Scientist: The target is Ras-related protein Rab-34: MNILAPVRRDRVLAELPQCLRKEAALHVRKDFHPRVTCACQEHRTGTVGFKISKVIVVGDLSVGKTCLINRFCKDTFDKNYKATIGVDFEMERFEVLGVPFSLQLWDPAGQERFKCIASTYYRGAQAIIIVFNLNDVASLEHTRQWLADALKENDPASVLLFLVGSKKDLSTPAQYALMEKDALKVAQEIKAEYWAVSSLTGENVREFFFRVAALTFEANVLAELEKSGARRIGDVVRECLSGRGWQGARGPSGPCCTSVPCFFRHQQ

The starting nanobody, numbered sequentially like the target, is: QLQLVESGGGLVQAGGSMRLSCAASGTLDYKVMGWHRQAPGKQRELVAKIFSFVPQYDDSVKGRFTISRDNTKNTVYLQMNSLKVEDTAVYYCAAWVRDYGPTTYWGQGTQVTVSS

Here is the predicted structure of the unmutated complex.
Amino acid sequence: MNILAPVRRDRVLAELPQCLRKEAALHVRKDFHPRVTCACQEHRTGTVGFKISKVIVVGDLSVGKTCLINRFCKDTFDKNYKATIGVDFEMERFEVLGVPFSLQLWDPAGQERFKCIASTYYRGAQAIIIVFNLNDVASLEHTRQWLADALKENDPASVLLFLVGSKKDLSTPAQYALMEKDALKVAQEIKAEYWAVSSLTGENVREFFFRVAALTFEANVLAELEKSGARRIGDVVRECLSGRGWQGARGPSGPCCTSVPCFFRHQQ
Amino acid sequence: QLQLVESGGGLVQAGGSMRLSCAASGTLDYKVMGWHRQAPGKQRELVAKIFSFVPQYDDSVKGRFTISRDNTKNTVYLQMNSLKVEDTAVYYCAAWVRDYGPTTYWGQGTQVTVSS
Repeated sequence: MNILAPVRRDRVLAELPQCLRKEAALHVRKDFHPRVTCACQEHRTGTVGFKISKVIVVGDLSVGKTCLINRFCKDTFDKNYKATIGVDFEMERFEVLGVPFSLQLWDPAGQERFKCIASTYYRGAQAIIIVFNLNDVASLEHTRQWLADALKENDPASVLLFLVGSKKDLSTPAQYALMEKDALKVAQEIKAEYWAVSSLTGENVREFFFRVAALTFEANVLAELEKSGARRIGDVVRECLSGRGWQGARGPSGPCCTSVPCFFRHQQ
Repeated sequence: QLQLVESGGGLVQAGGSMRLSCAASGTLDYKVMGWHRQAPGKQRELVAKIFSFVPQYDDSVKGRFTISRDNTKNTVYLQMNSLKVEDTAVYYCAAWVRDYGPTTYWGQGTQVTVSS
């Protein structure tokens, strides 16, 4: 029997990490969705279905995708990295609301040089991180095509999008402010959450990946709850709990969320 | 709450064209908008959807239908060209809001009838 190492203390998430800029965020709530919190309380002992989120990283060859992943996973920067052969991924373990969770970070490993990234790279992604260089306007303009390519194999209704400006350490504050203005417009157009990071200094890298982990975890839980609710959609849920039963629940210490069937805005 | 109002349906001859519109109420930020259809006796099926500027089509309508979106009006359009009798169905507008990717809102539907 294999015993997993304890999760690092800084990778235990009890609260939703904040976005960088409210103008381009997937949402600005400070707390996890109430249904997620309730589901996690009922399954504190390690429930199934919340284990791994596949996150793919895309962008032009020289924007620093591998350096970004390595900075987070290995807490290092390697300016002279070698392109890896084939497709690689890194696994980062978290505990979110008491539930074990893993972020699987995929790196195209130089395949974008050949203009032939395999469909298996894209397929099944729960989040897409589109990286551009904060000091290269063309790399920002190219993000639209990267999005279009990534969505060929993914359902845009299900996938979370992040627009990440790399190499923030190379910008003066004035240069950054100008590029940020353009980057926020692109993020809003493609409905992505914007972040600016530096793999060299580590600025915002940890915060960004914590946000990715939290949001993909939340999406996984919500999707799992929708599958459970879908089994009851064709059968009008009696809503025998919709009156007072849930709020006046029989036990003061009972599960708080099993009787909130209208949590999704689903029409009966 | 989100309301979706379809318009533009009706009767058309095979080979003809028709444009459907769907306006979404309020100021909600819609992640994805699109169209499904349900022919008599069949399951509802995806026709087209659009995320930002990126459209996706069912293979049966590729090259004949074009989906587009006007974000300033919260409106999605379906231009249907080279219509066939098998395109006859009730067409439903659908929207997925940003915060709830799996949550789908539906319009009331608009009938499209293609006569030979």

Colleague: The structures and binding effects discussed here all come from computed predictions, not measurements.

Scientist: What happens on changing the binder's valine 32 to isoleucine?

Colleague: Val32, in the CDR1 loop, rests against the target's Pro156 and Ala157. The change is predicted to impair binding. No reliable pose emerges, so it is only an inference that the site lacks room for an extra carbon.

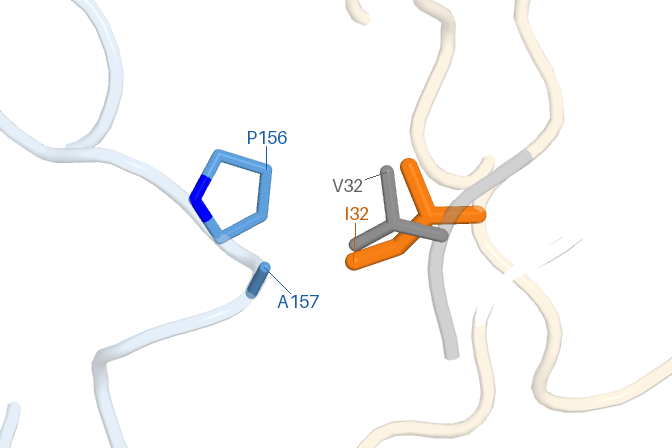
Valine 32 to isoleucine, with the old side chain in gray, the new one in orange, and target Pro156 and Ala157 in blue. These views use one predicted model apiece and draw its polar contacts as dashes; only those that persist from model to model count as bonds in the text.

Scientist: What about threonine 103 to isoleucine, in CDR3?

Colleague: Thr103 only grazes target Phe264. Predicted binding is essentially unchanged, so the start remains the running best. Isoleucine makes no lasting contact, suggesting that the added hydrophobic surface has nothing to cover.

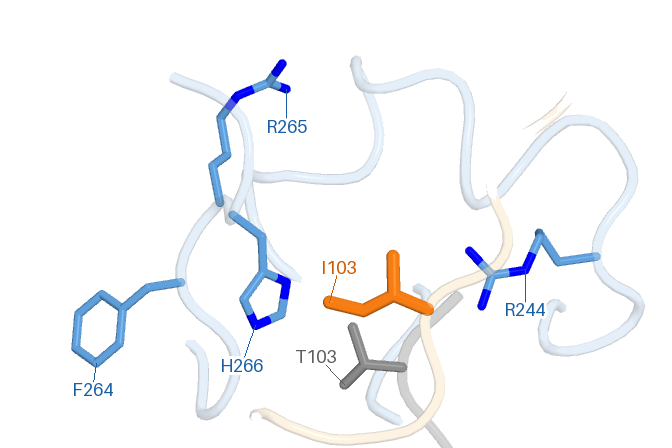
Threonine 103 to isoleucine, with target Arg244, Phe264, Arg265 and His266.

Scientist: And phenylalanine 53 to asparagine?

Colleague: Phe53, in CDR2, lies against Arg144 and Leu147 on a target helix. This change is predicted to destabilize the complex. The variant cannot be placed with confidence, but a small polar amide probably covers that surface less well than a ring.

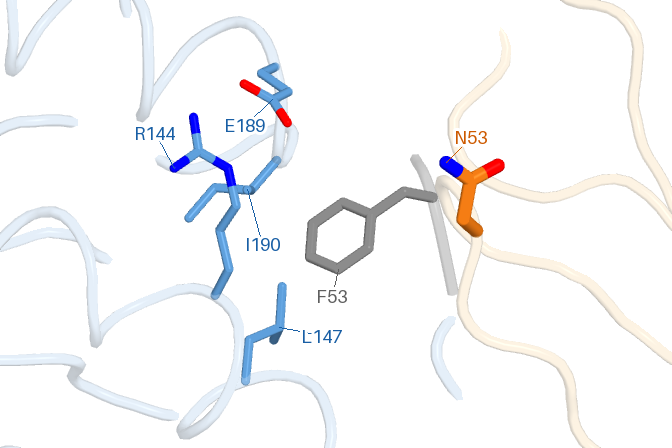
Phenylalanine 53 to asparagine, with target Arg144, Leu147, Glu189 and Ile190.

Scientist: How does phenylalanine 51 to glutamine fare, together with tyrosine 105 to glycine?

Colleague: Phe51, in CDR2, sits among target Leu147, Leu151, Pro156, Leu161, Ile190 and Lys191, while Tyr105, in CDR3, has no consistent target contact. The pair gives a predicted loss, with no dependable pose. Glutamine may be too polar for this hydrophobic pocket, or glycine may loosen CDR3; the effects cannot be separated.

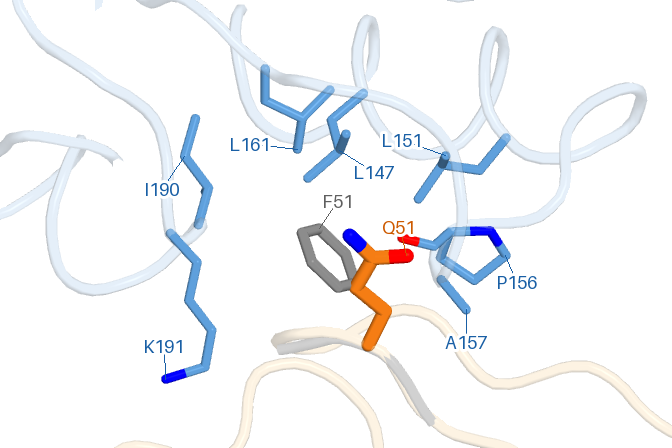
Phenylalanine 51 to glutamine, overlaid on the earlier design's pose, with target Leu147, Leu151, Pro156, Leu161 and Ile190.

Scientist: What does phenylalanine 53 to glycine do?

Colleague: It removes the side chain that meets target Arg144 and Leu147, and is predicted to impair binding. Again the pose is uncertain. Taken with asparagine, this suggests that the position benefits from nonpolar bulk. The start is still the running best.

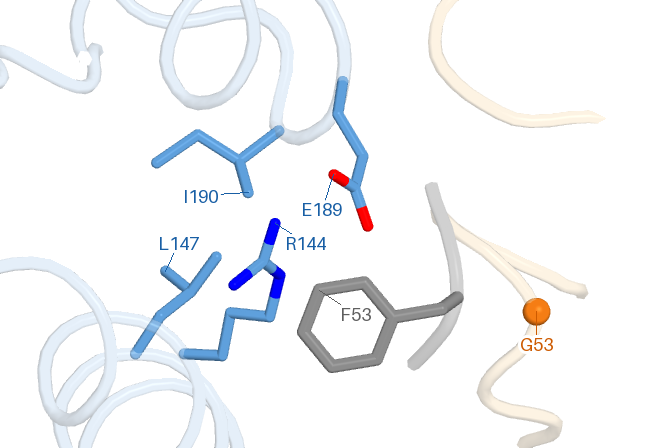
Phenylalanine 53 to glycine, with target Arg144, Leu147, Glu189 and Ile190.

Scientist: Suppose we change tyrosine 100 to arginine and glycine 101 to threonine?

Colleague: Both are in CDR3, where Tyr100 leans on target His33 and Gly101 has no regular partner. The pair is predicted to stabilize the complex, and this variant becomes the running best.

The pose shifts. Arg100 lies against target His27, Arg29, Phe32 and His33, hydrogen-bonds to the backbone of Asp31, and forms a salt bridge with Glu218. Thr101 hydrogen-bonds to target His33. These additions plausibly outweigh the nearby like charge of target Arg29 and the lost contact between binder Val54 and target Leu147, though this variant cannot credit either change alone.

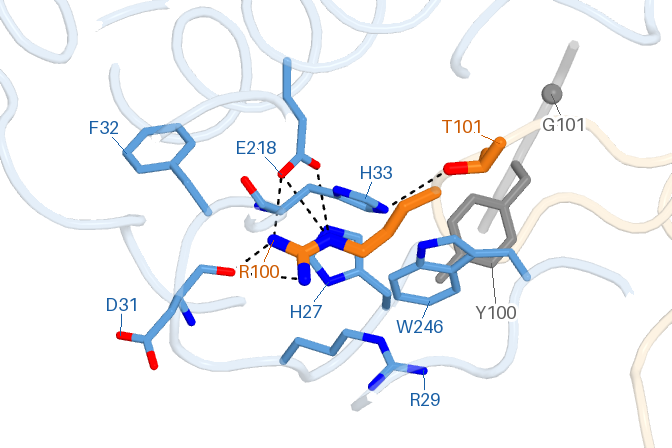
Tyrosine 100 to arginine and glycine 101 to threonine, with target His27, Arg29, Asp31, Phe32, His33 and Glu218.

Scientist: On that background, what about lysine 31 to methionine?

Colleague: Lys31, in CDR1, hydrogen-bonds to the target backbone at Pro156 and Val159. The result is a predicted loss, so lysine stays. There is no trustworthy pose to inspect, but methionine's side chain cannot donate hydrogen bonds to backbone carbonyls, which is a likely reason.

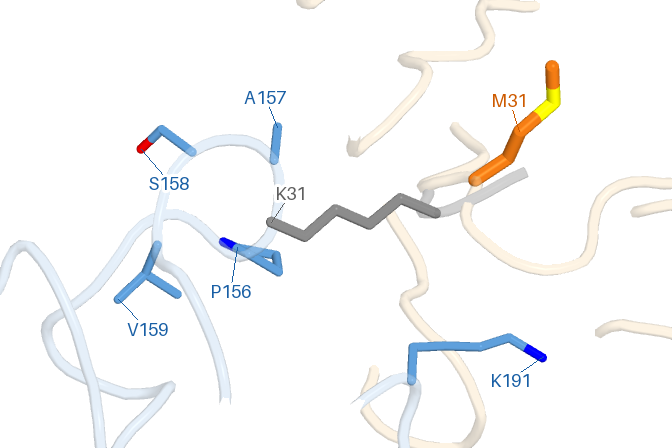
Lysine 31 to methionine, with target Pro156, Ala157, Ser158, Val159 and Lys191.

Scientist: And next door, tyrosine 30 to proline?

Colleague: Tyr30 just brushes target Lys191. The change is predicted to improve binding and joins the running best. Proline touches Lys191 just as lightly, so the contacts do not explain the result. Its restricted backbone might favor a useful CDR1 shape.

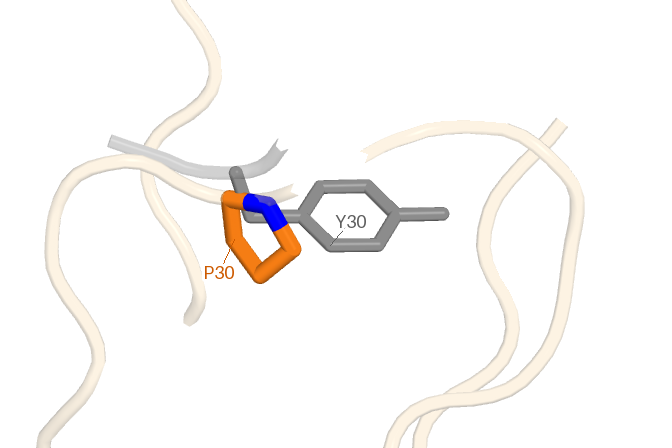
Tyrosine 30 to proline, with no target residue near enough to be drawn.

Scientist: What follows from arginine 100 to asparagine?

Colleague: In the running best, Arg100 contacts target His27, Arg29 and His33, bonds to the Asp31 backbone and pairs with Glu218. Replacing it is predicted to destabilize the complex, so arginine stays. Asparagine touches His33 and hydrogen-bonds to Arg29, but the links to Asp31 and Glu218 disappear, as does a salt bridge from binder Asp99 to target Arg29. It probably lacks the reach and charge to stand in for arginine.

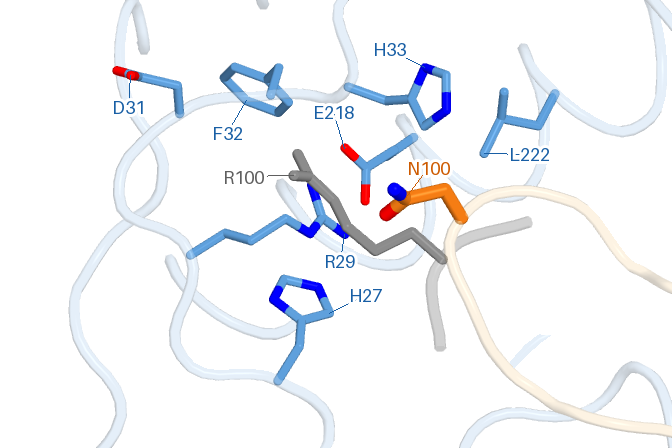
Arginine 100 to asparagine, with target His27, Arg29, Asp31, His33 and Glu218.

Scientist: How about glutamine 56 to isoleucine with tryptophan 96 to phenylalanine?

Colleague: Gln56, in CDR2, hydrogen-bonds to the target backbone at Leu151 and Asn154 and rests on Pro156. Trp96, in CDR3, meets target Ala157. This variant gives a large predicted loss, and neither change is kept.

The new residues still touch Pro156 and Ala157, respectively, and binder Val54 regains target Leu147. However, the backbone hydrogen bonds vanish, along with binder Asp99's bridge to target Arg29. Losing the glutamine amide is a plausible cause, but the smaller ring at 96 may also contribute.

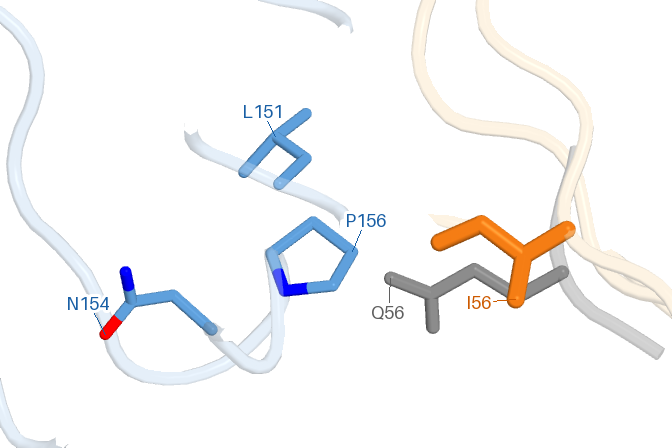
Glutamine 56 to isoleucine, with target Leu151, Asn154 and Pro156.

Scientist: And arginine 100 to glycine?

Colleague: That removes the side chain spanning target His27, Arg29, Asp31, His33 and Glu218. It is predicted to impair binding, leaving the running best as it is. Glycine only skims target Arg29 and Leu222. As with asparagine, the likely lesson is that this site favors a long, positively charged side chain.

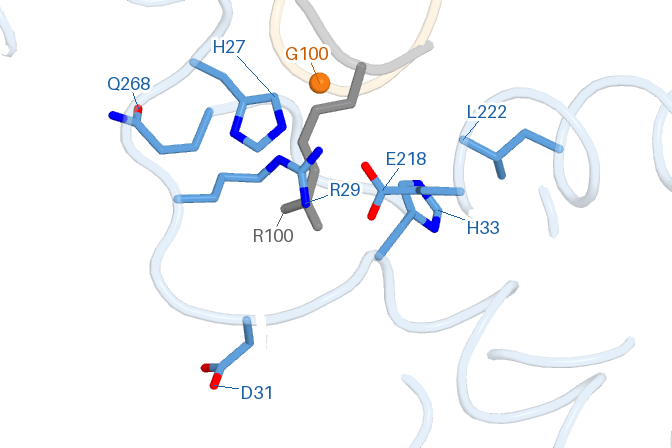
Arginine 100 to glycine, with target His27, Arg29, Asp31, His33, Glu218 and Leu222.

Scientist: Back in CDR2, what does valine 54 to isoleucine do?

Colleague: Val54 sits against Ala148 and Leu151 on the target helix. The change is predicted to be roughly neutral, and valine stays. Isoleucine meets Leu147 and Ala148 instead. Elsewhere, binder Arg98 gains contact with target Leu160, binder Gln56 loses its bond to target Asn154, and the binder's framework Arg69 is no longer near the like charge of target Lys191. These exchanges may simply cancel.

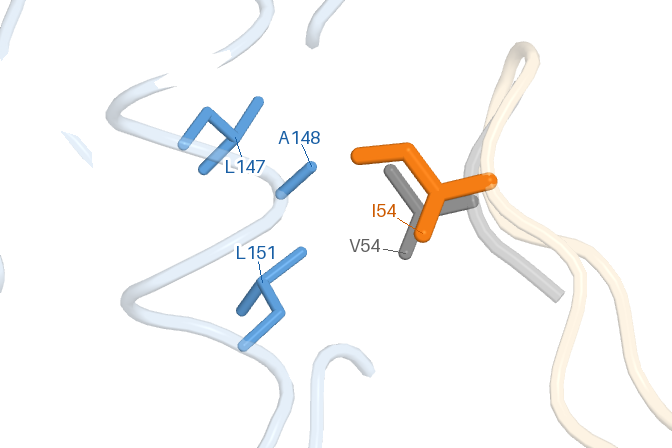
Valine 54 to isoleucine, with target Leu147, Ala148 and Leu151.

Scientist: What about serine 52 to alanine, in the same loop?

Colleague: Ser52 hydrogen-bonds to the backbone of target Glu189. Predicted binding stays about the same, and the running best keeps serine. Alanine makes only faint contact with target Glu189 and Ile190. The hydrogen bond seems to add little, perhaps because water can satisfy the same groups.

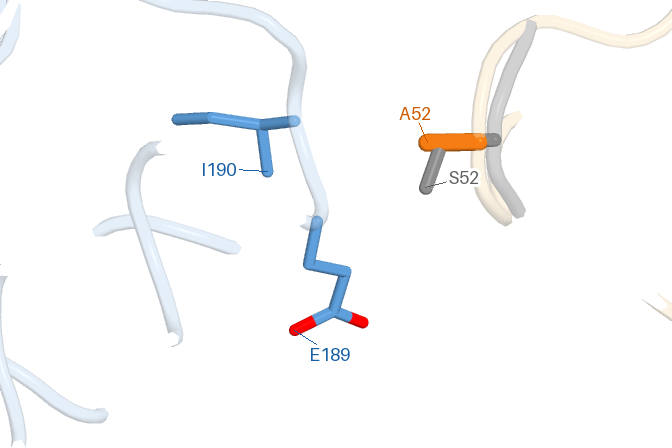
Serine 52 to alanine, with target Glu189 and Ile190.

Scientist: And phenylalanine 51 to leucine?

Colleague: Phe51 occupies the pocket lined by target Leu147, Leu151, Pro156, Leu161, Ile190 and Lys191. The change brings a large predicted gain and enters the running best. Leucine keeps Leu151, Pro156, Leu161 and Ile190 while giving up Leu147 and Lys191, and binder Val54 now reaches Leu147. A smaller, branched hydrophobic side chain may fit more comfortably than a rigid ring, letting its neighbors settle against the helix.

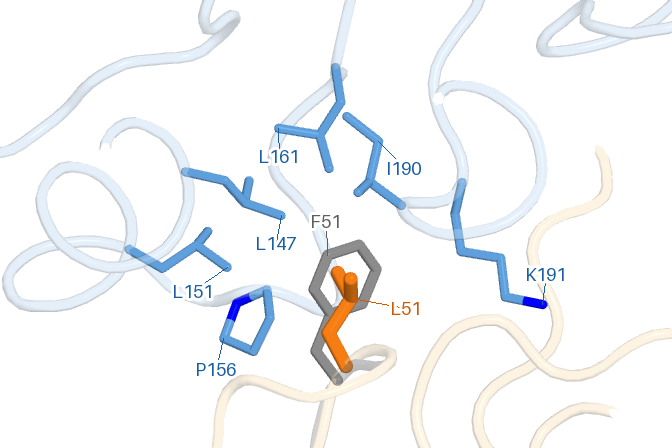
Phenylalanine 51 to leucine, with target Leu147, Leu151, Pro156, Leu161, Ile190 and Lys191.

Scientist: What happens with leucine 51 to tryptophan?

Colleague: Leu51 nestles among target Leu151, Pro156, Leu161 and Ile190. This change is predicted to destabilize the complex greatly, so leucine stays. Tryptophan retains those contacts, adds target Val159 and Lys191, and hydrogen-bonds to the Ile190 backbone. The contacts alone therefore do not explain the outcome; the bulky ring may crowd the pocket or strain the loop.

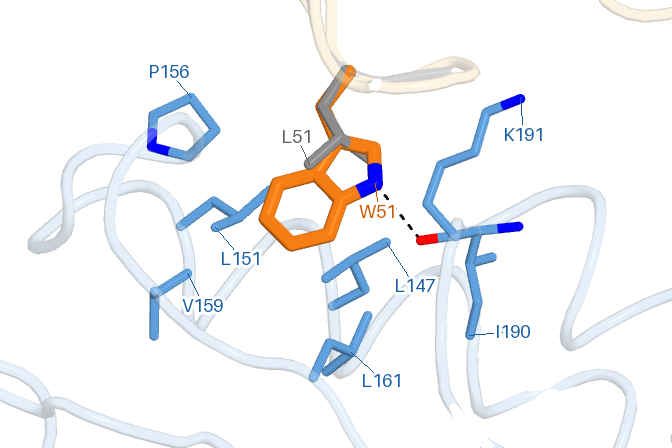
Leucine 51 to tryptophan, with target Leu151, Pro156, Val159, Leu161, Ile190 and Lys191.

Scientist: Which design is best overall?

Colleague: The one combining tyrosine 30 to proline, phenylalanine 51 to leucine, tyrosine 100 to arginine and glycine 101 to threonine. It shows a large predicted gain over the start, and its interface is modelled with confidence.

Its sequence is: QLQLVESGGGLVQAGGSMRLSCAASGTLDPKVMGWHRQAPGKQRELVAKILSFVPQYDDSVKGRFTISRDNTKNTVYLQMNSLKVEDTAVYYCAAWVRDRTPTTYWGQGTQVTVSS

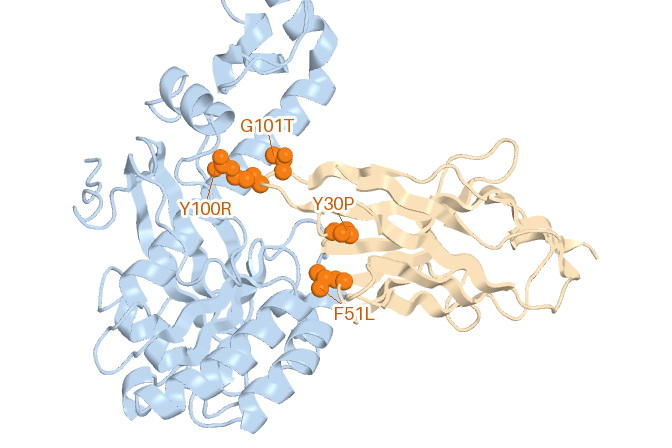
The whole final complex, with the target in pale blue, the binder in pale orange, and side chains that differ from the start as orange spheres.

Scientist: So what does Rab-34 want from a binder?

Colleague: The predictions favor a well-fitted hydrophobic CDR2: leucine at 51 in the pocket around target Leu151, Pro156, Leu161 and Ile190, a large nonpolar side chain at 53 against the helix, and valine or isoleucine at 54.

Around that patch, they favor hydrogen-bond donors that reach the target backbone, namely binder Lys31 and probably Gln56, which is only tested alongside Trp96. In CDR3 they favor arginine at 100, reaching target Asp31 and Glu218, although Thr101's separate contribution is unknown. In CDR1 they prefer proline at 30 and the compact valine at 32. Salt bridges from binder Asp29 and Lys49 to target Lys191 and Asp155, respectively, persist but are untested, while binder positions 52 and 103 tolerate the changes tried.

They disfavor small side chains at 53, short neutral ones at 100, methionine at 31, extra bulk at 32, and tryptophan or possibly a polar residue at 51, where fit appears to matter more than touching as much of the target as possible.